Engineer: The target is the SIS domain of glutamine--fructose-6-phosphate aminotransferase [isomerizing] from Shouchella clausii.

Target sequence: IARDYLSVTRNAFFIGRTADYFVALEGALKLKEISYIQAEGFAGGELKHGTIALIEDGTPVIALATQEHVNLSIRGNVQEVASRGAATAIISMEGLDQEGDAVVLPRVHELLTPLVSVIPTQLIAYYAALHRGCDVDKP

Starting minibinder: SELMRLVVEYFRLTQRLNRAYSRLFEVSSKGHRSAADEREIARLRREIRRIVDQEIATAARANAVAERLPGDEEIREALELWIDMMRNQ

Backbone model:
């Protein structure tokens, strides 16, 4: 994910609702801290207002779809931005996963899902920073 | 409590992961890499993988404890503690 999506971007978005919203915000903050990519986290529905105008072809959108009650809503939001050219990746939980999901997390108690879902968001930030370091050759 | 201890352990693993990535970034961003640098990079990648495995195991243990609890109150308290630690790191 990080190599394919984040090595050349200046913007990235993380989407999550309920418990996944906190993880989305944490992932975006970590990505900004380590890689200097302009990263923001959103609840899925908020992409429709002014934020969707920021979606360009290839803009990375990472979605956390681990919450049963909003899983389909998040997936709908992801399809909407993908139709506008975003490079999307879904992080889902076992039992709620669908074909094509980038990462499927082991199932845990719904209130503990942030402990497992934060791992891929942290790894994405770490590897993006490493790849940006490699892409910017030192003089 | 056991759940709280596991959450603290998880947070400590995250701190170790952050330090390992910082070291990996430092060694990887040098303009030229010696053979020793390449060995350190390989070691750090293995260390990072091991830490992530430990985080997964700790989360599974926390989930097993949480499933035995009679309600959600302690689980919410543990999550709040973890969120506070993450914000203050």
């Amino acid at each position: 994910i990080a190599r394919d999506y984040l090595s050349v971007t200046r913007n990235a978005f993380f989407i999550g609702r309920t418990a996944d919203y906190f993880v989305a915000l944490e992932g975006a903050l970590k990505l900004k801290e380590i890689s200097y990519i302009q990263a923001e986290g959103f609840a899925g529905g908020e992409l429709k207002h002014g934020t969707i105008a920021l979606i360009e072809d290839g803009t990375p959108v990472i979605a956390l779809a681990t919450q049963e009650h909003v899983n389909l809503s998040i997936r709908g939001n992801v399809q909407e931005v993908a139709s506008r050219g975003a490079a999307t990746a879904i992080i889902s939980m076992e039992g709620l996963d669908q074909e094509g999901d980038a990462v499927v997390l082991p199932r845990v108690h719904e209130l503990l899902t942030p402990l497992v879902s934060v791992i891929p968001t942290q790894l994405i930030a770490y590897y993006a920073a490493l790849h940006r370091g490699c892409d910017v050759d030192k003089p | 409590s056991e759940l709280m201890r596991l959450v603290v352990e998880y947070f400590r693993l995250t701190q170790r992961l952050n330090r390992a990535y910082s070291r990996l970034f430092e060694v990887s961003s040098k303009g030229h890499r010696s053979a020793a640098d390449e060995r350190e990079i390989a070691r750090l990648r293995r260390e990072i993988r091991r830490i992530v495995d430990q985080e997964i195991a700790t989360a599974a243990r926390a989930n097993a404890v949480a499933e035995r609890l009679p309600g959600d109150e302690e689980i919410r308290e543990a999550l709040e503690l973890w969120i506070d630690m993450m914000r203050n790191q």

Analyst: Every structure and every effect on binding here is a computed prediction, not a measurement.

Engineer: Does valine in place of the binder's Trp82 impair binding?

Analyst: Yes, predicted binding is impaired, so the starting design remains the baseline. Trp82, on helix 3, lies against the target's Phe22, Pro114, Leu115 and Val118. With valine, the binder cannot be placed reliably. Such a small side chain probably cannot cover this broad nonpolar patch.

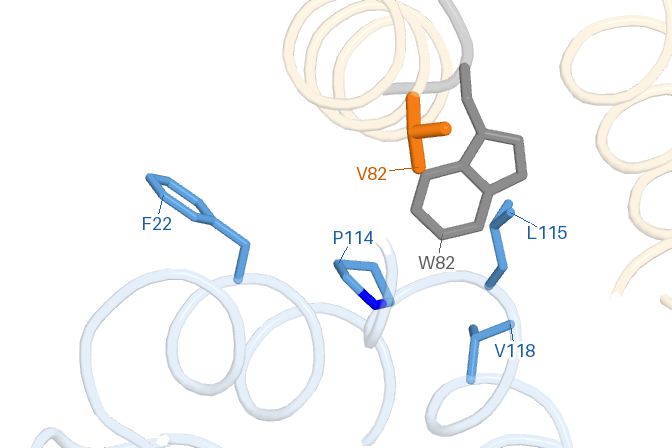
Valine (orange) in place of Trp82 (gray), with target Phe22, Pro114, Leu115 and Val118 in blue. These views use one predicted model apiece and draw its polar contacts as dashes; the text counts only contacts that most of the models share.

Engineer: True or false: tryptophan in place of Asn18, glutamate in place of Ser29 and leucine in place of Ile83 strengthen binding.

Analyst: False; predicted binding gets slightly weaker, and the baseline stays. Asn18, on helix 1, hydrogen-bonds to target Tyr126, Ile83 touches target Phe22, and Ser29 has no lasting contact. Losing the hydrogen bond may matter, but the variant's placement is too uncertain to tell.

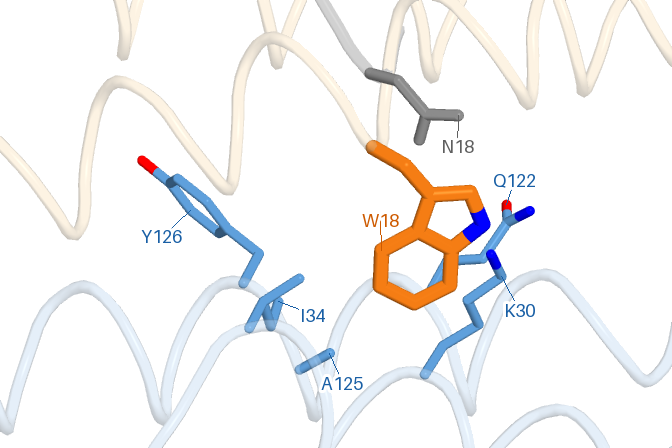
Tryptophan in place of Asn18, with target Lys30, Gln122 and Tyr126.

Engineer: With tyrosine in place of Asn18, methionine in place of Ser28 and serine in place of Asp72, is the design expected to keep, gain or lose binding?

Analyst: It is expected to lose binding, so none is kept. The mutations remove the amide that bonds to target Tyr126 and shorten a side chain resting on target Leu111, while Ser28 only grazes target Leu130. No dependable arrangement emerges to show which matters.

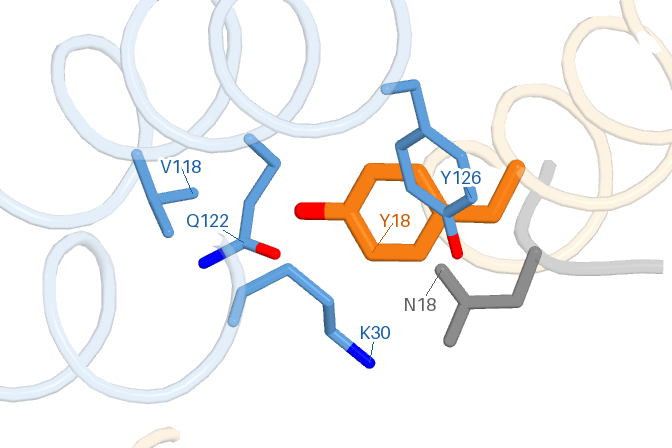
Tyrosine in place of Asn18, with target Lys30, Val118, Gln122 and Tyr126.

Engineer: Up, down or flat: binding with methionine in place of Tyr10?

Analyst: Up, in the prediction, and this becomes the baseline. Tyr10, on helix 1, touches target Leu115 and hydrogen-bonds to its backbone. Methionine keeps only the packing, while binder Glu55 now reaches target Ile119 and binder Arg87 reaches target Phe22. A slimmer, flexible side chain may let the helices settle better.

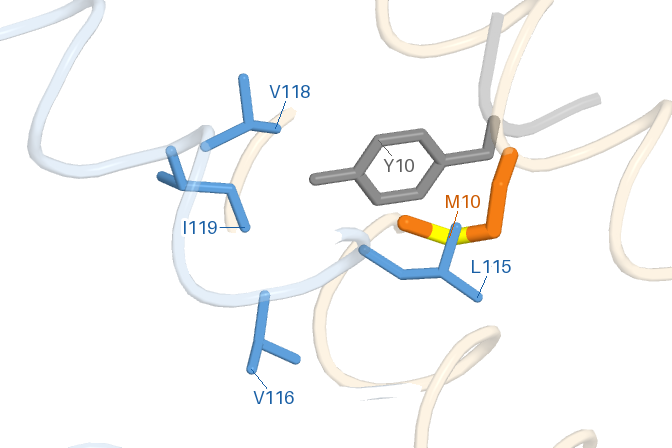
Methionine in place of Tyr10, with target Leu115, Val116, Val118 and Ile119.

Engineer: If the baseline acquires glutamine in place of Glu55, glutamate in place of Arg76 and lysine in place of Ile83, which way does binding move?

Analyst: Probably nowhere; the prediction stays about flat and the baseline stands. Gln55 still meets target Ile119, Lys83 still meets target Phe22, and Glu76 mostly withdraws from target Leu111. Helix 1 adds contacts, including a hydrogen bond from Ser22 to target Tyr126, without a net benefit.

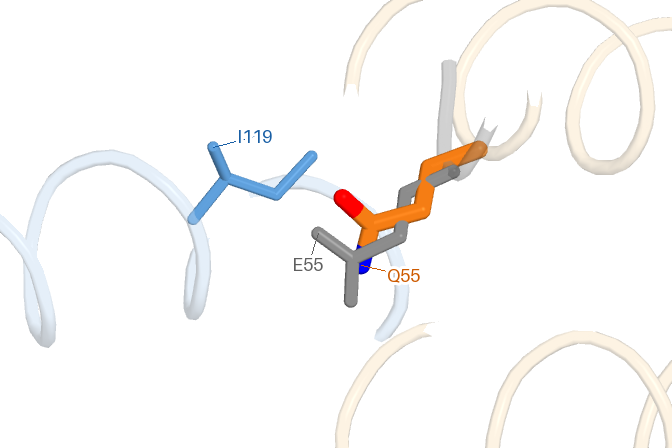
Glutamine in place of Glu55, with target Ile119.

Engineer: Are phenylalanine in place of Tyr21, tryptophan in place of Phe25 and lysine in place of Asn63 expected to increase affinity?

Analyst: No; a large decrease is expected, and they are dropped. In the baseline, Tyr21 lies against target Gln122, Leu123 and Tyr126, and Phe25 against target Ala129 and Leu130. Asn63, on helix 2, touches target Val108 and hydrogen-bonds to the backbone of target His109. The variant has no trustworthy placement, perhaps because separate parts of the interface are disturbed together.

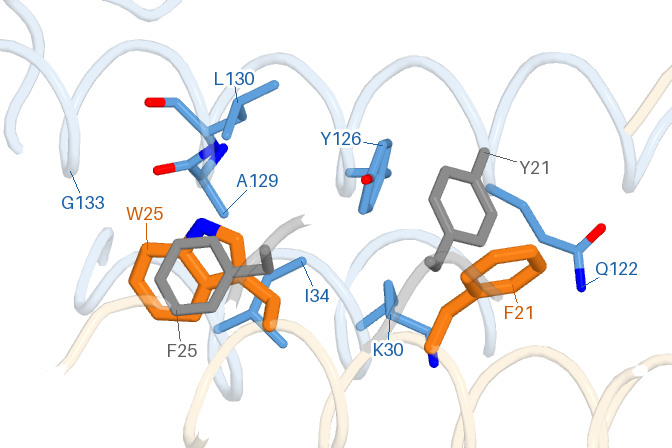
Tryptophan in place of Phe25 and phenylalanine in place of Tyr21, with target Gln122, Tyr126, Ala129 and Leu130.

Engineer: Do isoleucine in place of Ala59, glutamine in place of Asn63 and proline in place of Ile75 impair binding?

Analyst: Yes, modelled binding is impaired, so the baseline holds. Ile75 nestles against target His109, Leu111 and Leu112, and proline, lacking a backbone amide hydrogen, could distort helix 3 there. The other mutations add bulk near target Val116 and Val108. With the binder's position unresolved, any of them could contribute.

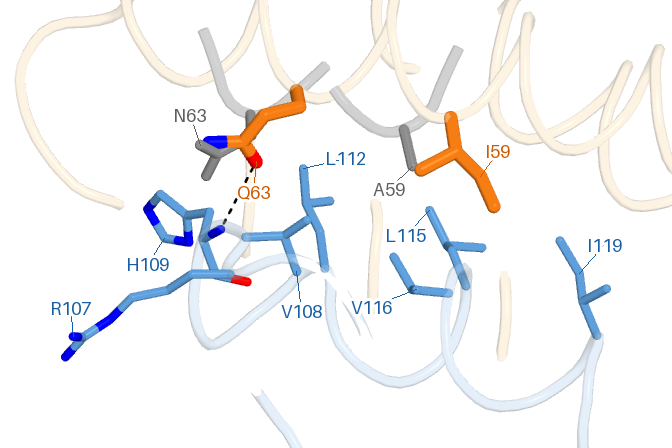
Glutamine in place of Asn63 and isoleucine in place of Ala59, with target Val108, His109 and Val116.

Engineer: True or false: lysine in place of Ile83, alone, strengthens binding.

Analyst: False; computed binding is essentially unchanged, as is the baseline. Both side chains rest on target Phe22. Lysine's hydrocarbon stem can plausibly stand in for isoleucine while its charge faces water.

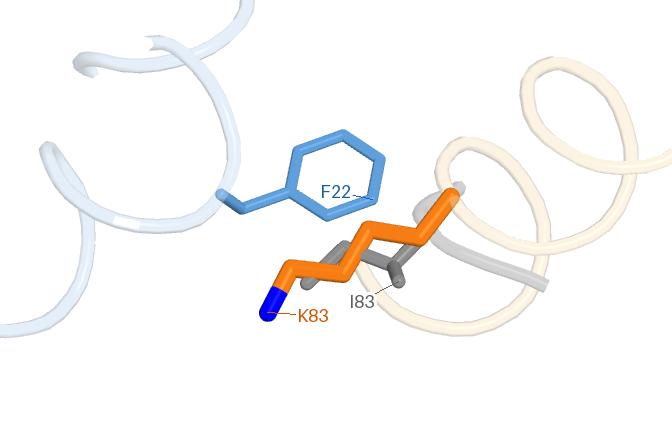
Lysine in place of Ile83, with target Phe22.

Engineer: Should I expect histidine in place of Met10, tyrosine in place of Arg45 and isoleucine in place of Leu79 to keep, gain or lose binding?

Analyst: A gain is predicted, and all three enter the baseline. His10 keeps the contact with target Leu115 and hydrogen-bonds to its backbone. Tyr45, on helix 2, meets target Tyr127, whereas arginine has no steady partner. Ile79 retains target Pro114 and adds Leu115, and binder Asp72 gains a hydrogen bond to target His109. This round cannot divide the credit.

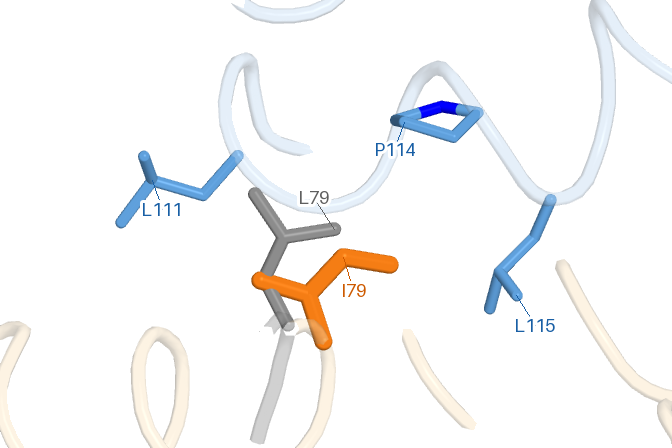
Isoleucine in place of Leu79, with target Leu111, Pro114 and Leu115.

Engineer: Up, down or flat: isoleucine in place of Tyr21, isoleucine in place of Ala59 and glutamine in place of Asn63?

Analyst: Slightly down, by prediction, so they are set aside. Ile21 keeps target Tyr126 and picks up Gln122, but gives up Ile34 and Leu130. Binder Asn18 also loses its hydrogen bond. Ile59 fits against target Leu115 and Val116, and Gln63 preserves asparagine's contacts, so the cost may lie along helix 1, though nothing isolates it.

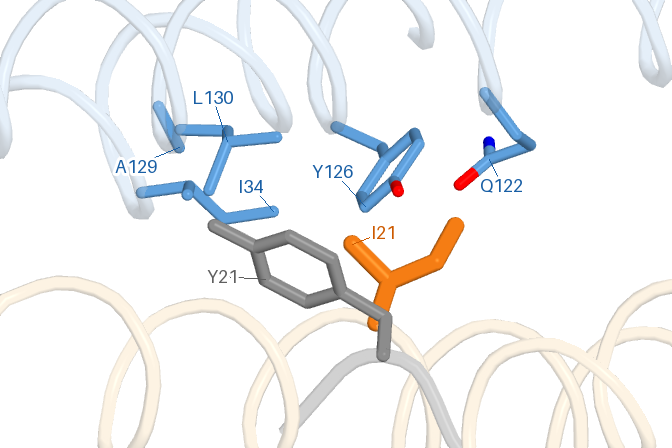
Isoleucine in place of Tyr21, with target Ile34, Gln122, Tyr126 and Leu130.

Engineer: Suppose the baseline takes isoleucine in place of Val7, leucine in place of Glu55 and glutamine in place of Ala62. Where does binding go?

Analyst: Downward, the prediction says, and none is carried forward. Ile7 sits more fully on target Leu115, Leu55 keeps target Ile119, and Gln62, like alanine, only brushes target Leu112 and Leu115. Binder Val52 loses target Ile119, but helix 1 gains contacts, so the contacts do not clearly explain the decline.

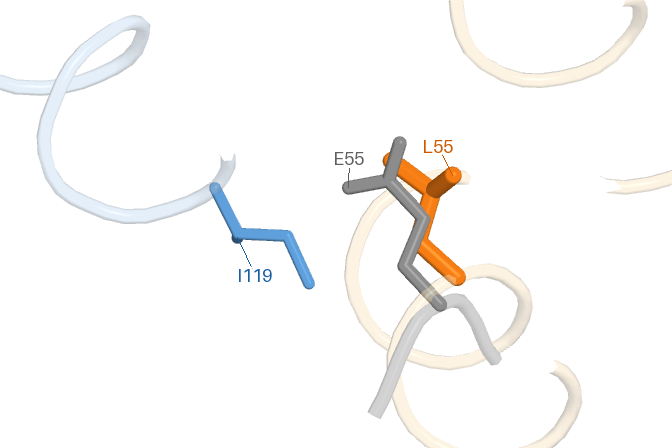
Leucine in place of Glu55, with target Ile119.

Engineer: Is tryptophan in place of His10 expected to increase affinity?

Analyst: No; a decrease is expected, and histidine stays. Tryptophan keeps the packing and backbone hydrogen bond at target Leu115 and even reaches Val118. However, binder Glu55, Asp72 and Ile79 lose their respective links to target Ile119, His109 and Leu115. As with tyrosine, a large ring here may hold the other helices out of position.

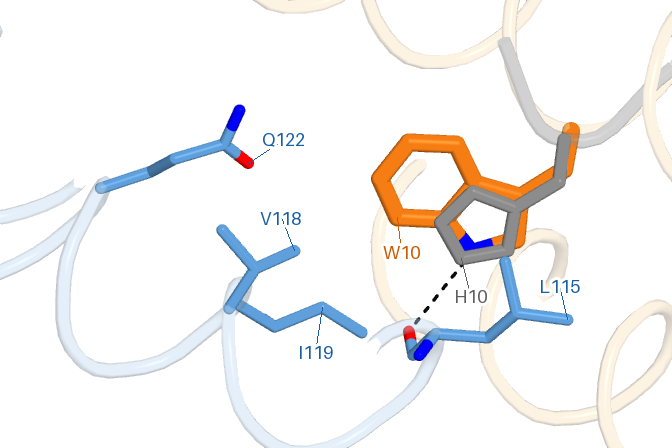
Tryptophan in place of His10, with target Leu115, Val118, Ile119 and Gln122.

Engineer: Do tryptophan in place of Tyr45, tyrosine in place of Ile75 and tryptophan in place of Ile83 impair binding?

Analyst: Yes, predicted binding suffers, and the baseline is retained. Trp45 leaves target Tyr127 for Ala2 and Leu130, and Tyr75 loses target Leu112. Trp83 spreads over target Phe22 and its neighbours, while binder Trp82 loses that ring. Binder Arg49 also comes near target Arg3, a like charge. The combined bulk seems to shift the binder.

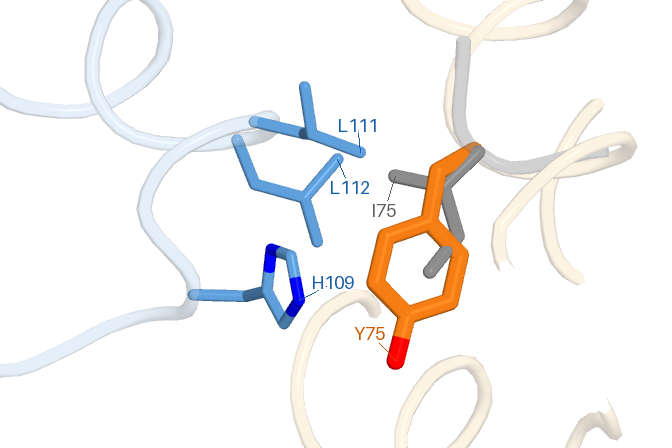
Tyrosine in place of Ile75, with target His109, Leu111 and Leu112.

Engineer: True or false: methionine in place of His10 strengthens binding.

Analyst: False; modelled binding is about the same, so His10 remains. Methionine touches target Leu115 without the backbone hydrogen bond, which therefore looks dispensable. This suggests that the gain accompanying histidine owes more to Tyr45, Ile79 or both.

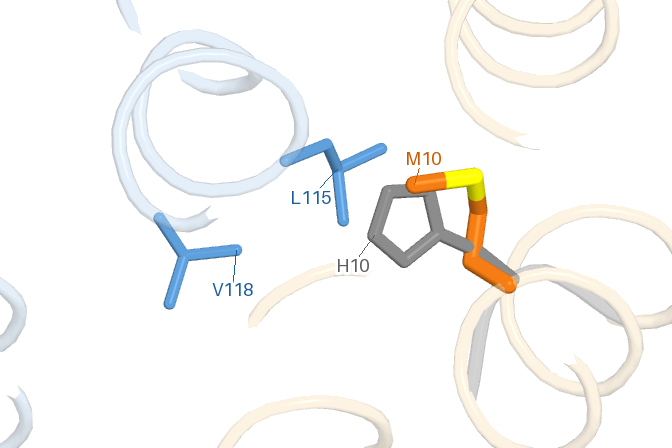
Methionine in place of His10, with target Leu115 and Val118.

Engineer: Is a variant with phenylalanine in place of Ile56, glutamate in place of Arg76 and lysine in place of Ile83 likely to keep, gain or lose binding?

Analyst: It is predicted to gain binding and becomes the baseline. Ile56, on helix 2, only skims target Pro106 and Ile119, whereas phenylalanine lies against both, plus Leu105 and Val116. Glu76 loosens contact with target Leu111, and Lys83 stays on target Phe22. Those two mutations appear in earlier neutral variants, so filling this nonpolar patch is a plausible explanation, although Phe56 is not tested alone.

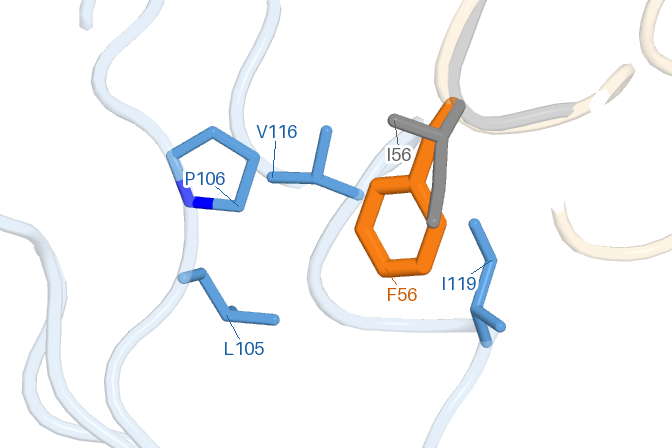
Phenylalanine in place of Ile56, with target Leu105, Pro106, Val116 and Ile119.

Engineer: Up, down or flat: tryptophan in place of Leu17, valine in place of Tyr21 and methionine in place of Trp82?

Analyst: Down, as computed, leaving the baseline unchanged. Trp17 adds target Gln122, but Val21 loses target Leu123 and Met82 loses target Phe22. Binder Asn18's hydrogen bond also disappears. Removing aromatic rings at 21 and 82 may be costly, consistent with earlier rounds, but the effects cannot be separated.

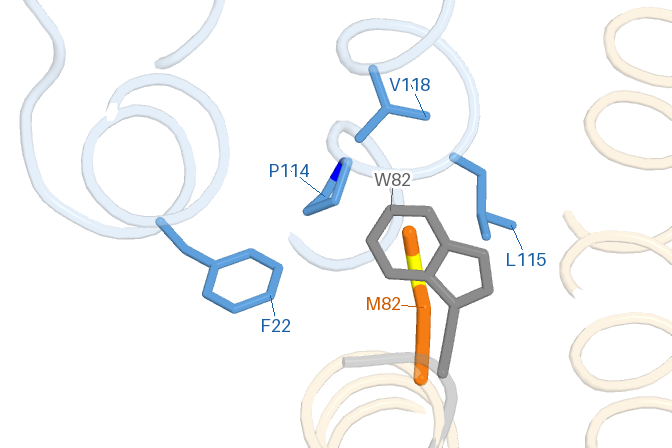
Methionine in place of Trp82, with target Phe22, Pro114, Leu115 and Val118.

Engineer: Which design comes out best overall?

Analyst: The one carrying His10, Tyr45, Phe56, Glu76, Ile79 and Lys83. Its predicted binding is far better than the starting design's, with moderate confidence in the modelled interface.

Its sequence: SELMRLVVEHFRLTQRLNRAYSRLFEVSSKGHRSAADEREIARLYREIRRIVDQEFATAARANAVAERLPGDEEIEEAIELWKDMMRNQ

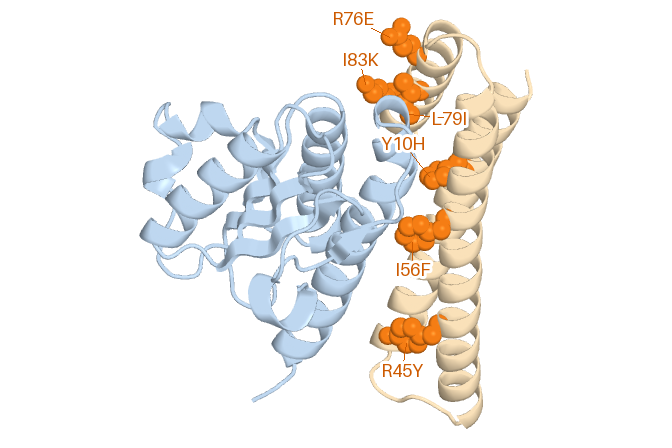
The whole final complex, with the target pale blue, the binder pale orange and side chains that differ from the start as orange spheres.

Engineer: What does this target want from a binder?

Analyst: The predictions favor broad nonpolar coverage from all three helices. On helix 3, that means tryptophan at 82 over target Phe22, Pro114, Leu115 and Val118, with branched aliphatic residues at 75 and 79. On helix 2, the favored designs put phenylalanine at 56 by target Leu105 and Ile119, and tyrosine at 45 against target Tyr127, though each arrives with other mutations. On helix 1, they have medium-sized histidine or methionine at 10, and aromatics at 21 and 25 along target Tyr126 and Leu130. Binder Asn18 hydrogen-bonds to target Tyr126, and binder Asn63 and Asp72 to target His109. Position 83 accepts isoleucine or lysine.

The predictions most directly disfavor valine at 82 and large rings at 10. Combined mutations also caution against shrinking Tyr21, putting aromatics at 18, or placing proline or tyrosine at 75. Extra bulk appears to help where it fills open space and leaves the main contacts intact.